# Editing a minibinder against ribonuclease VapC

The target is ribonuclease VapC from an unclassified Candidatus Bathyarchaeota archaeon, possibly a single domain of it: MTAMVLDASSLLLLIKSRGPEAANALKDAATVPLAGYEVGNALRTSVQVHHEMAPDTAETTLGNIHTCLKYMKIVDQSSLQAMTETLRTSLKHGLTYYDAAYLAVALSLGAPLITDDRHLAEAARRAGIQTADMASLTA

The starting design is an 86-residue minibinder: SEIKKEVKKMSEKETVEELKKLLVGKFGIDKKAIDSKLKKLSKEDKKAVLEVVKSLVEEKEKGEIDKDLGKALSAFALQEFVEKNQ

Predicted starting complex, target first:
């Protein structure tokens, strides 16, 4: 059912690099609500810190990312049970709560976690979750 | 691929006309926004974008994606090539 869980950076790489392949991958992919916040902050950083994007371009880009997110499964994590599992994952693997959100969903779905964050990928591997980075999937 | 072979044979004028036809006609992207971005692209990059857009139109016509997703991904492809030239 769910083919992979994407963190925010992997989602961005997928939609920037893949065209039709991104369309097909998004329909089978999941992420967490945090990804939207991370995307928003990545766009802020592109404008304010790196000066590589105009503000109106950032807004247009945000709209297009939101459209892509609509076609993914966004796994709700607001329940006490989900929050508890995320916290336990964080404490068990030495992850921030934010990074643990992605791993906890991958564990609950039994799905691979796609990330280029080495710390998160290493934690996922120790937990028995298959990992890859987006570049390795672009064969 | 069939798309890549078809696009390779096209003139720059033909490439621009086909891009506008697909981006405006199939995906409803604003013509003025497209014109400004296309002016920033080399002939080779215009062809690369067209290959992506034609592939997305094919997926839409197969029913594998809808118009909104095709529009968003086409806009990403165009923007990515514009930014790589800055």
């Amino acid at each position: 059912m769910t083919a992979m869980v994407l963190d925010a950076s992997s989602l961005l790489l997928l939609i920037k690099s893949r065209g039709p392949e991104a369309a097909n991958a998004l329909k089978d992919a999941a992420t967490v609500p945090l990804a939207g916040y991370e995307v928003g902050n990545a766009l802020r950083t592109s404008v304010q810190v790196h000066h590589e994007m105009a503000p109106d371009t950032a807004e247009t880009t945000l709209g297009n990312i939101h459209t892509c997110l609509k076609y993914m499964k966004i796994v709700d994590q607001s329940s006490l049970q989900a929050m508890t599992e995320t916290l336990r994952t964080s404490l068990k693997h030495g992850l921030t709560y934010y990074d643990a959100a992605y791993l906890a969903v991958a564990l609950s779905l039994g799905a691979p976690l796609i990330t280029d964050d080495r710390h998160l990928a290493e934690a996922a591997r120790r937990a028995g979750i298959q990992t890859a980075d987006m570049a390795s999937l672009t064969a | 691929s069939e798309i890549k072979k078809e696009v390779k044979k096209m003139s720059e004028k033909e490439t621009v006309e086909e891009l506008k036809k697909l981006l405006v006609g199939k995906f409803g992207i604003d013509k003025k926004a497209i014109d400004s971005k296309l002016k920033k692209l080399s002939k080779e990059d215009k062809k690369a974008v067209l290959e992506v857009v034609k592939s997305l139109v094919e997926e839409k016509e197969k029913g594998e994606i809808d118009k909104d997703l095709g529009k968003a991904l086409s806009a990403f492809a165009l923007q990515e090539f514009v930014e790589k030239n800055q």

The site is mostly helical, taking in the target's Ile15 to Lys27 and Thr61 to Tyr71. From the binder's fourth helix, Ser55 and Leu56 rest on the target's Pro20. Its fifth helix lays Leu69, Ala72, Leu73 and Phe76 across the site, and the loop between the helices supplies polar contacts through Glu64 and Asp66.

All structures and outcomes here are computed predictions, and none comes from an experiment. Each mutant is made from, and compared with, the best design so far, called the parent. Edited residues are always the binder's.

## Glutamate 80 to tyrosine

Glu80, in the fifth helix, grazes the target's Lys16. With tyrosine here, the mutant is level with the parent by the score. The ring packs against Lys16, apparently adding too little to matter, and the parent stays.

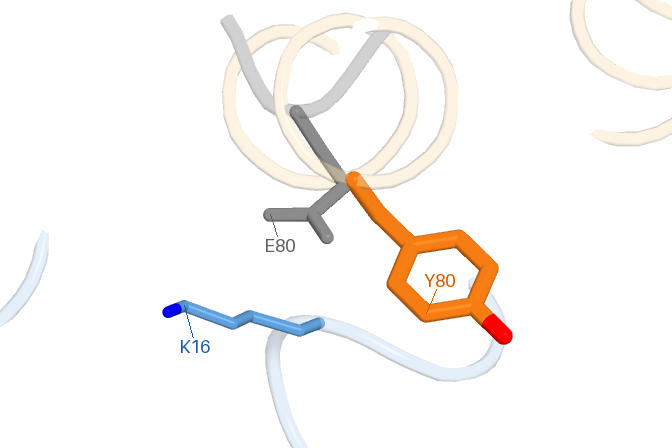
Glutamate 80 to tyrosine beside the target's Lys16, with the old side chain gray, the new one orange and target residues blue. Throughout, dashed lines are the polar contacts of just the one model drawn; some don't hold up in repeat predictions, and the text doesn't count them.

## Serine 55 to glutamate, glutamate 64 to lysine

Ser55 rests on the target's Pro20, while Glu64 makes a backbone hydrogen bond and a salt bridge with the target's Lys27. The score does not separate this mutant from the parent. Glu55 still meets Pro20 and Lys64 keeps the backbone bond, so the lost salt bridge seems dispensable.

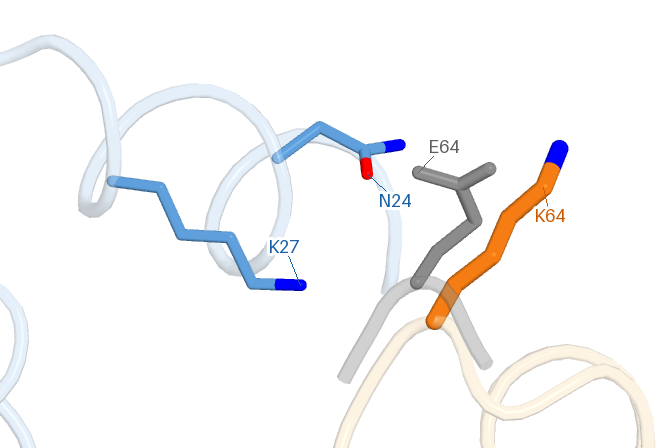
Glutamate 64 to lysine, with the target's Asn24 and Lys27.

## Aspartate 68 to glutamate, glutamate 80 to aspartate

Asp68, in the fifth helix, brushes the target's Thr67 and Tyr71, as Glu80 does its Lys16. The result is a tie. Glu68 packs on Thr67, hydrogen-bonds to Tyr71 and forms a salt bridge with the target's Lys70, while Asp80 pairs with the target's Arg18. Water may compete for these polar bonds, and the binder's Leu73 also loses the target's Ile15.

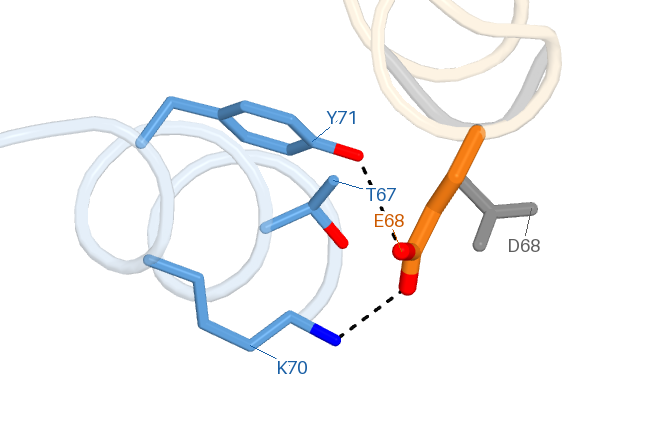
Aspartate 68 to glutamate, with the target's Thr67, Lys70 and Tyr71.

## Leucine 73 to glutamine, glutamate 83 to methionine

Leu73 lies against the target's Ile15 and Ala23; Glu83, further along the helix, just reaches the target's Met53. By the score this mutant is inferior, and it has no reliable placement. A polar amide on a nonpolar patch is the likelier cause, though neither edit is tested alone.

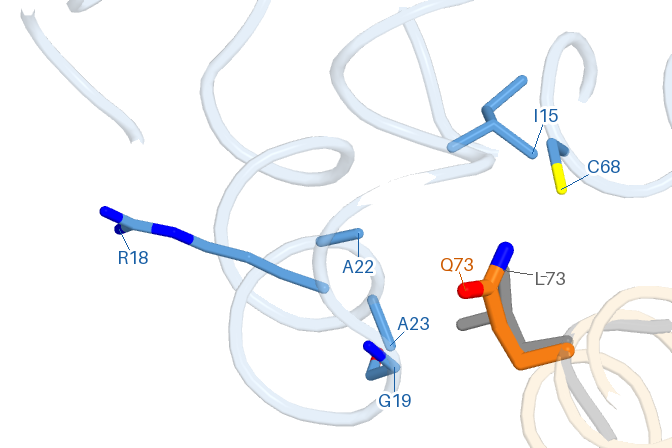
Leucine 73 to glutamine, with target residues including Ile15, Ala23 and Cys68.

## Isoleucine 65 to valine

Ile65, in the loop, has only a glancing contact with the target's Ala23. Shortening it leaves the score about unchanged. Valine touches Ala23 just as lightly, suggesting that the removed carbon contributes little.

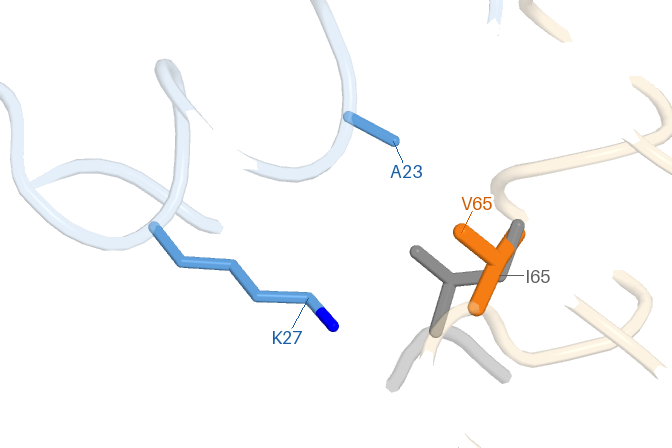
Isoleucine 65 to valine, with the target's Ala23 and Lys27.

## Aspartate 68 to glycine

Asp68 only skims the target's Thr67 and Tyr71. The glycine mutant is inferior by the score, and its position on the target is uncertain. Such faint contacts hardly explain the loss. Flexible glycine may instead loosen the helix, which glutamate would preserve.

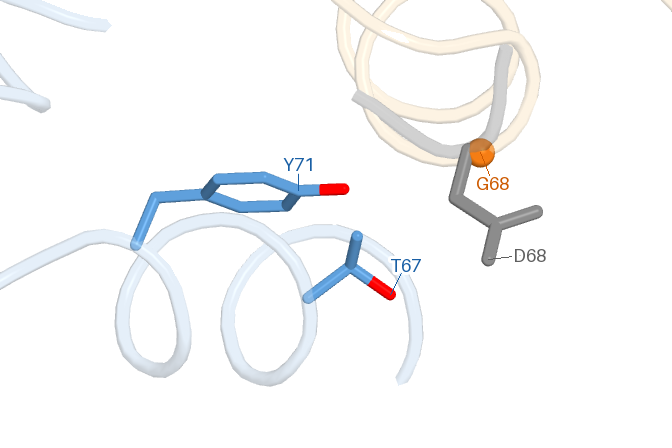
Aspartate 68 to glycine, with the target's Thr67 and Tyr71.

## Lysine 62 to asparagine

Lys62, in the fourth helix, has no lasting contact with the target. Mutant and parent score alike. Asparagine also stays clear of the target, which probably explains the indifference.

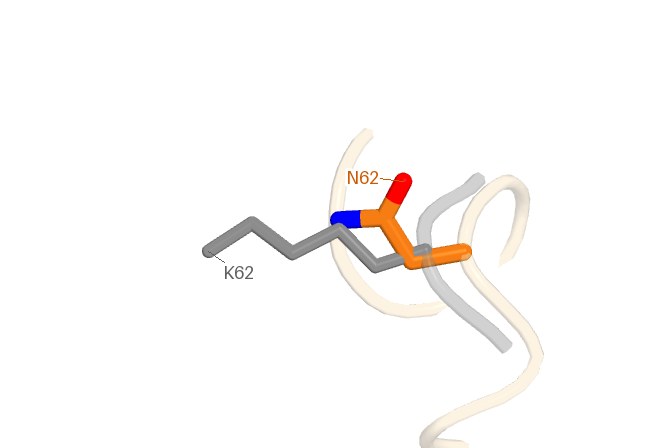
Lysine 62 to asparagine, with no target residue near enough to draw.

## Glutamate 80 to aspartate

Glu80, at the fringe of the target's Lys16, is now shortened on its own. The score shows no real change. Asp80 packs against Lys16, and the binder's Val52 and Phe81 reach the target's Arg18. The binder's Lys84 also nears that arginine, and repulsion may offset any gain.

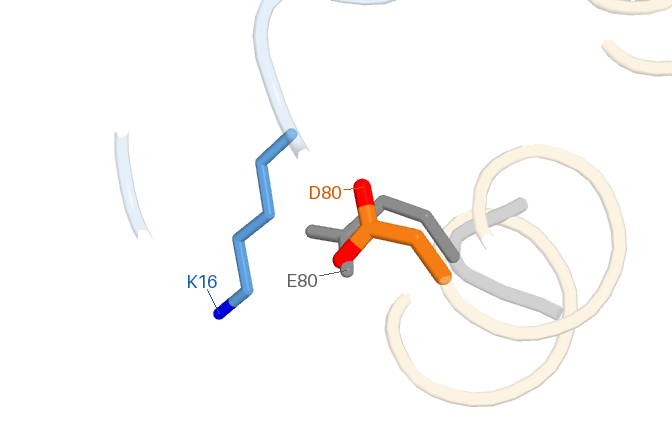
Glutamate 80 to aspartate, beside the target's Lys16.

## Leucine 69 to glutamine

Leu69 nestles among the target's Ala23, Cys68 and Tyr71. Glutamine makes the mutant far inferior by the score, and no dependable complex emerges. The two side chains are similar in size, so polarity is the likely problem: a buried amide gives up water and may find no replacement hydrogen bonds.

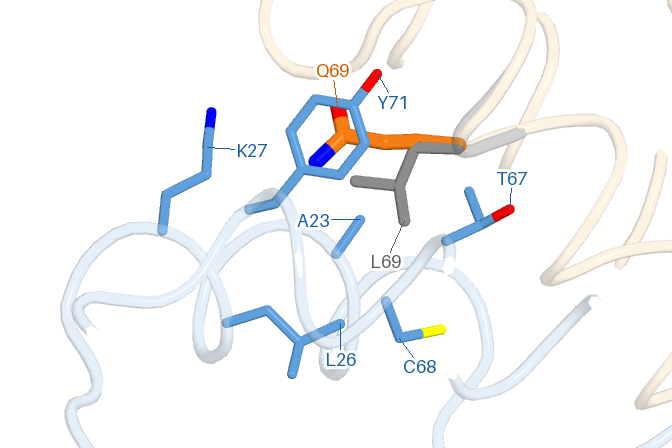
Leucine 69 to glutamine, laid onto the parent's pose, with target residues including Ala23, Cys68 and Tyr71.

## Glutamate 64 to tryptophan

Glu64 holds the target's Lys27 through both backbone and side chain. The score marks the tryptophan mutant as inferior, and its docking is unsettled. Because lysine is tolerated here, losing the negative charge is an unlikely explanation. The bulky ring may disturb the loop.

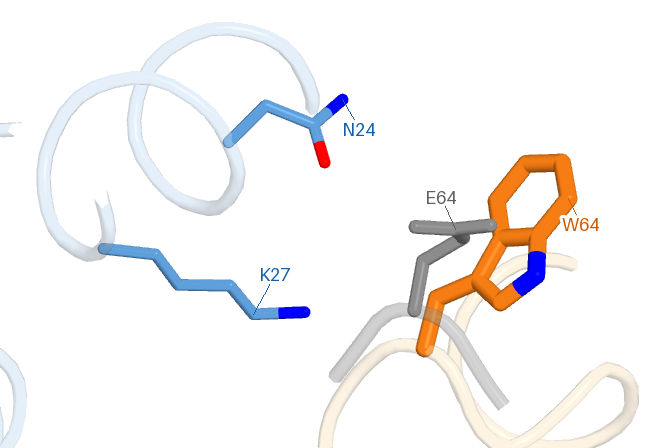
Glutamate 64 to tryptophan, with the target's Asn24 and Lys27.

## Glutamate 83 to asparagine

Glu83 makes marginal contact with the target's Met53. This mutant is on a par with the parent. Asn83 keeps no regular contact, and small shifts elsewhere seem to cancel: the binder's Leu73 gains the target's Cys68, for example, while its Leu56 leaves the target's Pro20.

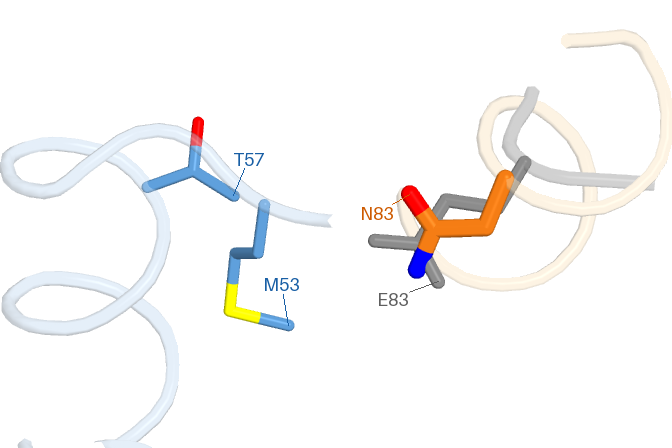
Glutamate 83 to asparagine, with the target's Met53 and Thr57.

## Glutamate 59 to methionine

Glu59, in the fourth helix, sits at the edge of the target's Pro20 and Asn24. The mutant is superior by the score and becomes the parent. Met59 packs against the target's Pro20 and Ala23, where a flexible nonpolar chain probably suits the hydrocarbon surface better than a carboxylate. The gain comes even though the binder's Glu64 loses its salt bridge.

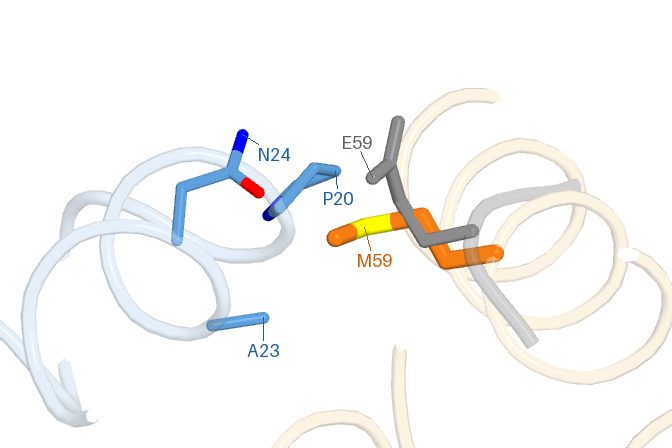
Glutamate 59 to methionine, with the target's Pro20, Ala23 and Asn24.

## Alanine 75 to glutamine

Ala75, in the fifth helix, lightly touches the target's Asn64. Against the parent carrying Met59, the score is essentially flat. Gln75 hydrogen-bonds to Asn64, but the binder's Leu73 and Phe76 slip off the target's Ile15 and Lys16 respectively, perhaps cancelling the benefit.

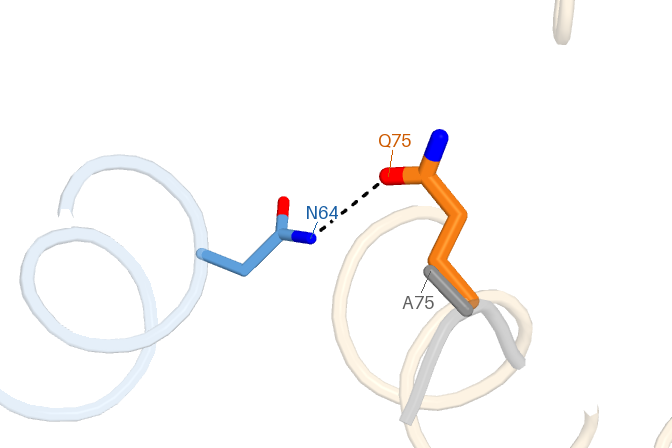
Alanine 75 to glutamine, beside the target's Asn64.

## Leucine 73 to phenylalanine, phenylalanine 76 to histidine

In this parent, Leu73 contacts the target's Ile15, Ala22 and Ala23, and Phe76 lies among its Ile15, Lys16, Thr61, Asn64 and Ile65. The pair yields a far inferior mutant by the score, with no trustworthy binding geometry. Phenylalanine may crowd the first spot, or histidine may be too polar for the second; their effects cannot be separated.

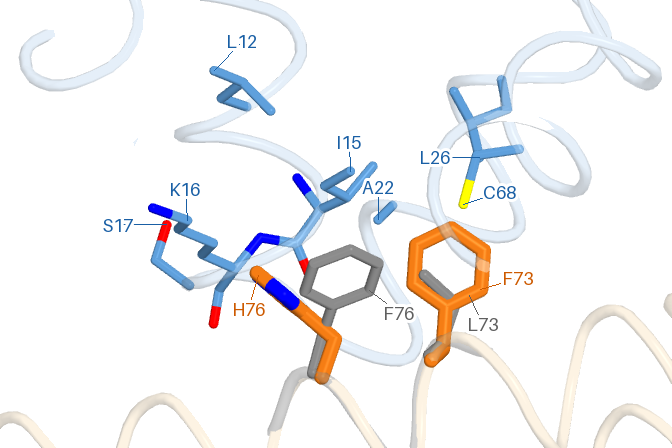
Leucine 73 to phenylalanine and phenylalanine 76 to histidine, laid onto the parent's pose, with target residues including Ile15, Lys16 and Ala22.

## Leucine 69 to lysine, leucine 73 to alanine

Together these leucines cover the target's Ile15, Ala22, Ala23, Cys68 and Tyr71. By the score the mutant is far inferior, and the model cannot place it with confidence. Lysine would bury a charge where glutamine already fares badly, and alanine would leave a gap. Either or both could be responsible.

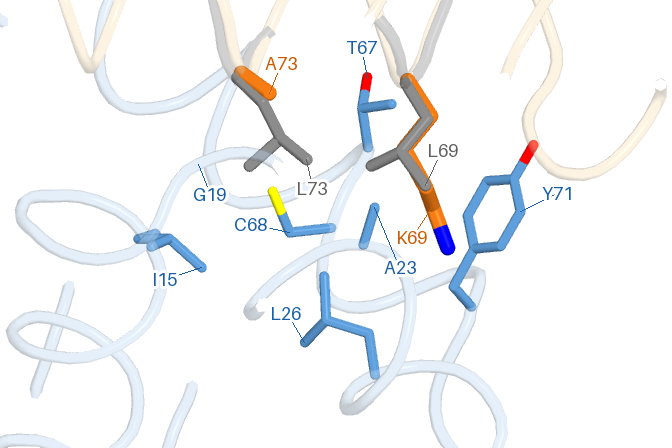
Leucine 69 to lysine and leucine 73 to alanine, laid onto the parent's pose, with target residues including Ile15, Ala23, Cys68 and Tyr71.

## Phenylalanine 76 to methionine, glutamate 83 to aspartate

Phe76 occupies the patch formed by the target's Ile15, Lys16, Thr61, Asn64 and Ile65, while Glu83 now has no persistent contact. This mutant is far superior by the score and takes over as parent, keeping both edits along with Met59.

Met76 meets the same target residues, and Asp83 grazes the target's Met53. The binder's Val52 replaces Leu56 on the target's Pro20, its Ile65 settles on the target's Ala23, and its Leu73 reaches the target's Gly19. Pliable methionine may let the helices seat better than a rigid ring does, but neither edit is isolated, and the contacts do not fully explain so large a gain.

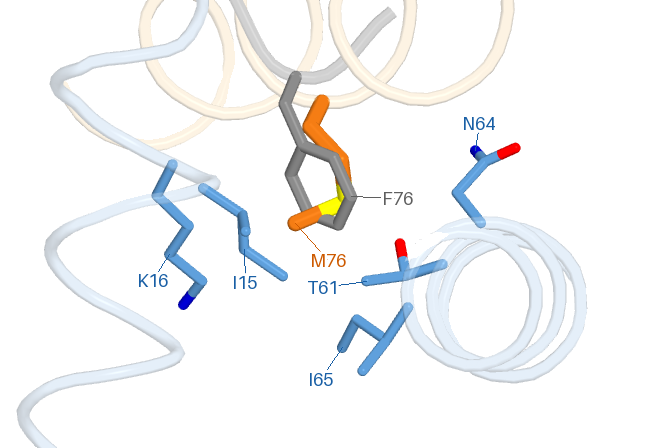
Phenylalanine 76 to methionine, with the target's Ile15, Lys16, Thr61, Asn64 and Ile65.

## Isoleucine 65 to tyrosine, methionine 76 to glutamine

Ile65 now rests on the target's Ala23, and Met76 lies between its Ile15 and Ile65. The score finds this mutant far inferior, and its pose is doubtful, so the parent stays. Glutamine is about as long as methionine but polar, probably a poor match for the isoleucines. Tyrosine could also crowd the loop.

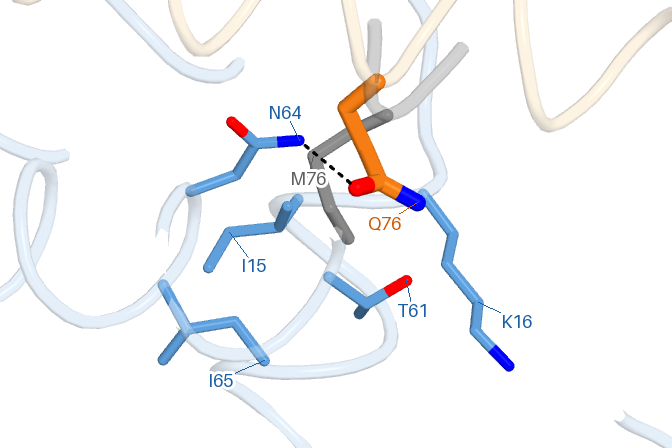
Methionine 76 to glutamine, with the target's Ile15, Lys16, Thr61, Asn64 and Ile65.

## The resulting design

The best design carries glutamate 59 to methionine, phenylalanine 76 to methionine and glutamate 83 to aspartate. It is far superior to the start by the score, with a confidently predicted interface.

Its sequence is: SEIKKEVKKMSEKETVEELKKLLVGKFGIDKKAIDSKLKKLSKEDKKAVLEVVKSLVEMKEKGEIDKDLGKALSAMALQEFVDKNQ

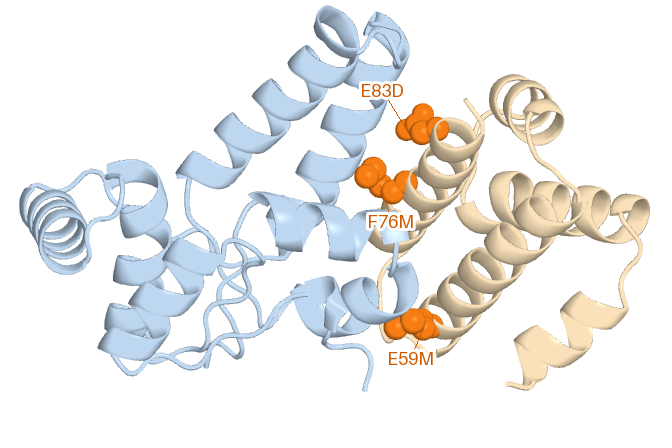
The whole final complex, with the target pale blue, the binder pale orange and the changed side chains as orange spheres.

## What this target wants

The predictions favor a row of medium-sized nonpolar side chains on the binder's fifth helix: Leu69 against the target's Cys68 and Tyr71, Leu73 against its Ile15, Ala22 and Ala23, and Met76 between its Ile15 and Ile65. The evidence is cleanest for Leu69, since positions 73 and 76 change only in paired edits. On the fourth helix, they favor nonpolar methionine at 59, covering the target's Pro20 and Ala23.

The binder's Asp66 hydrogen-bonds to the target's Tyr71 and its Ala72 packs on the target's Asn64 and Thr67, though neither is tested. Binder positions 55, 62, 75, 80 and 83 accept polar replacements, and added salt bridges or hydrogen bonds bring no net predicted gain.

The predictions argue against polar or charged side chains in the nonpolar row, glycine at 68 and tryptophan at 64. More tentatively, they also disfavor large rings at 65 and 73, and shrinking 73 to alanine.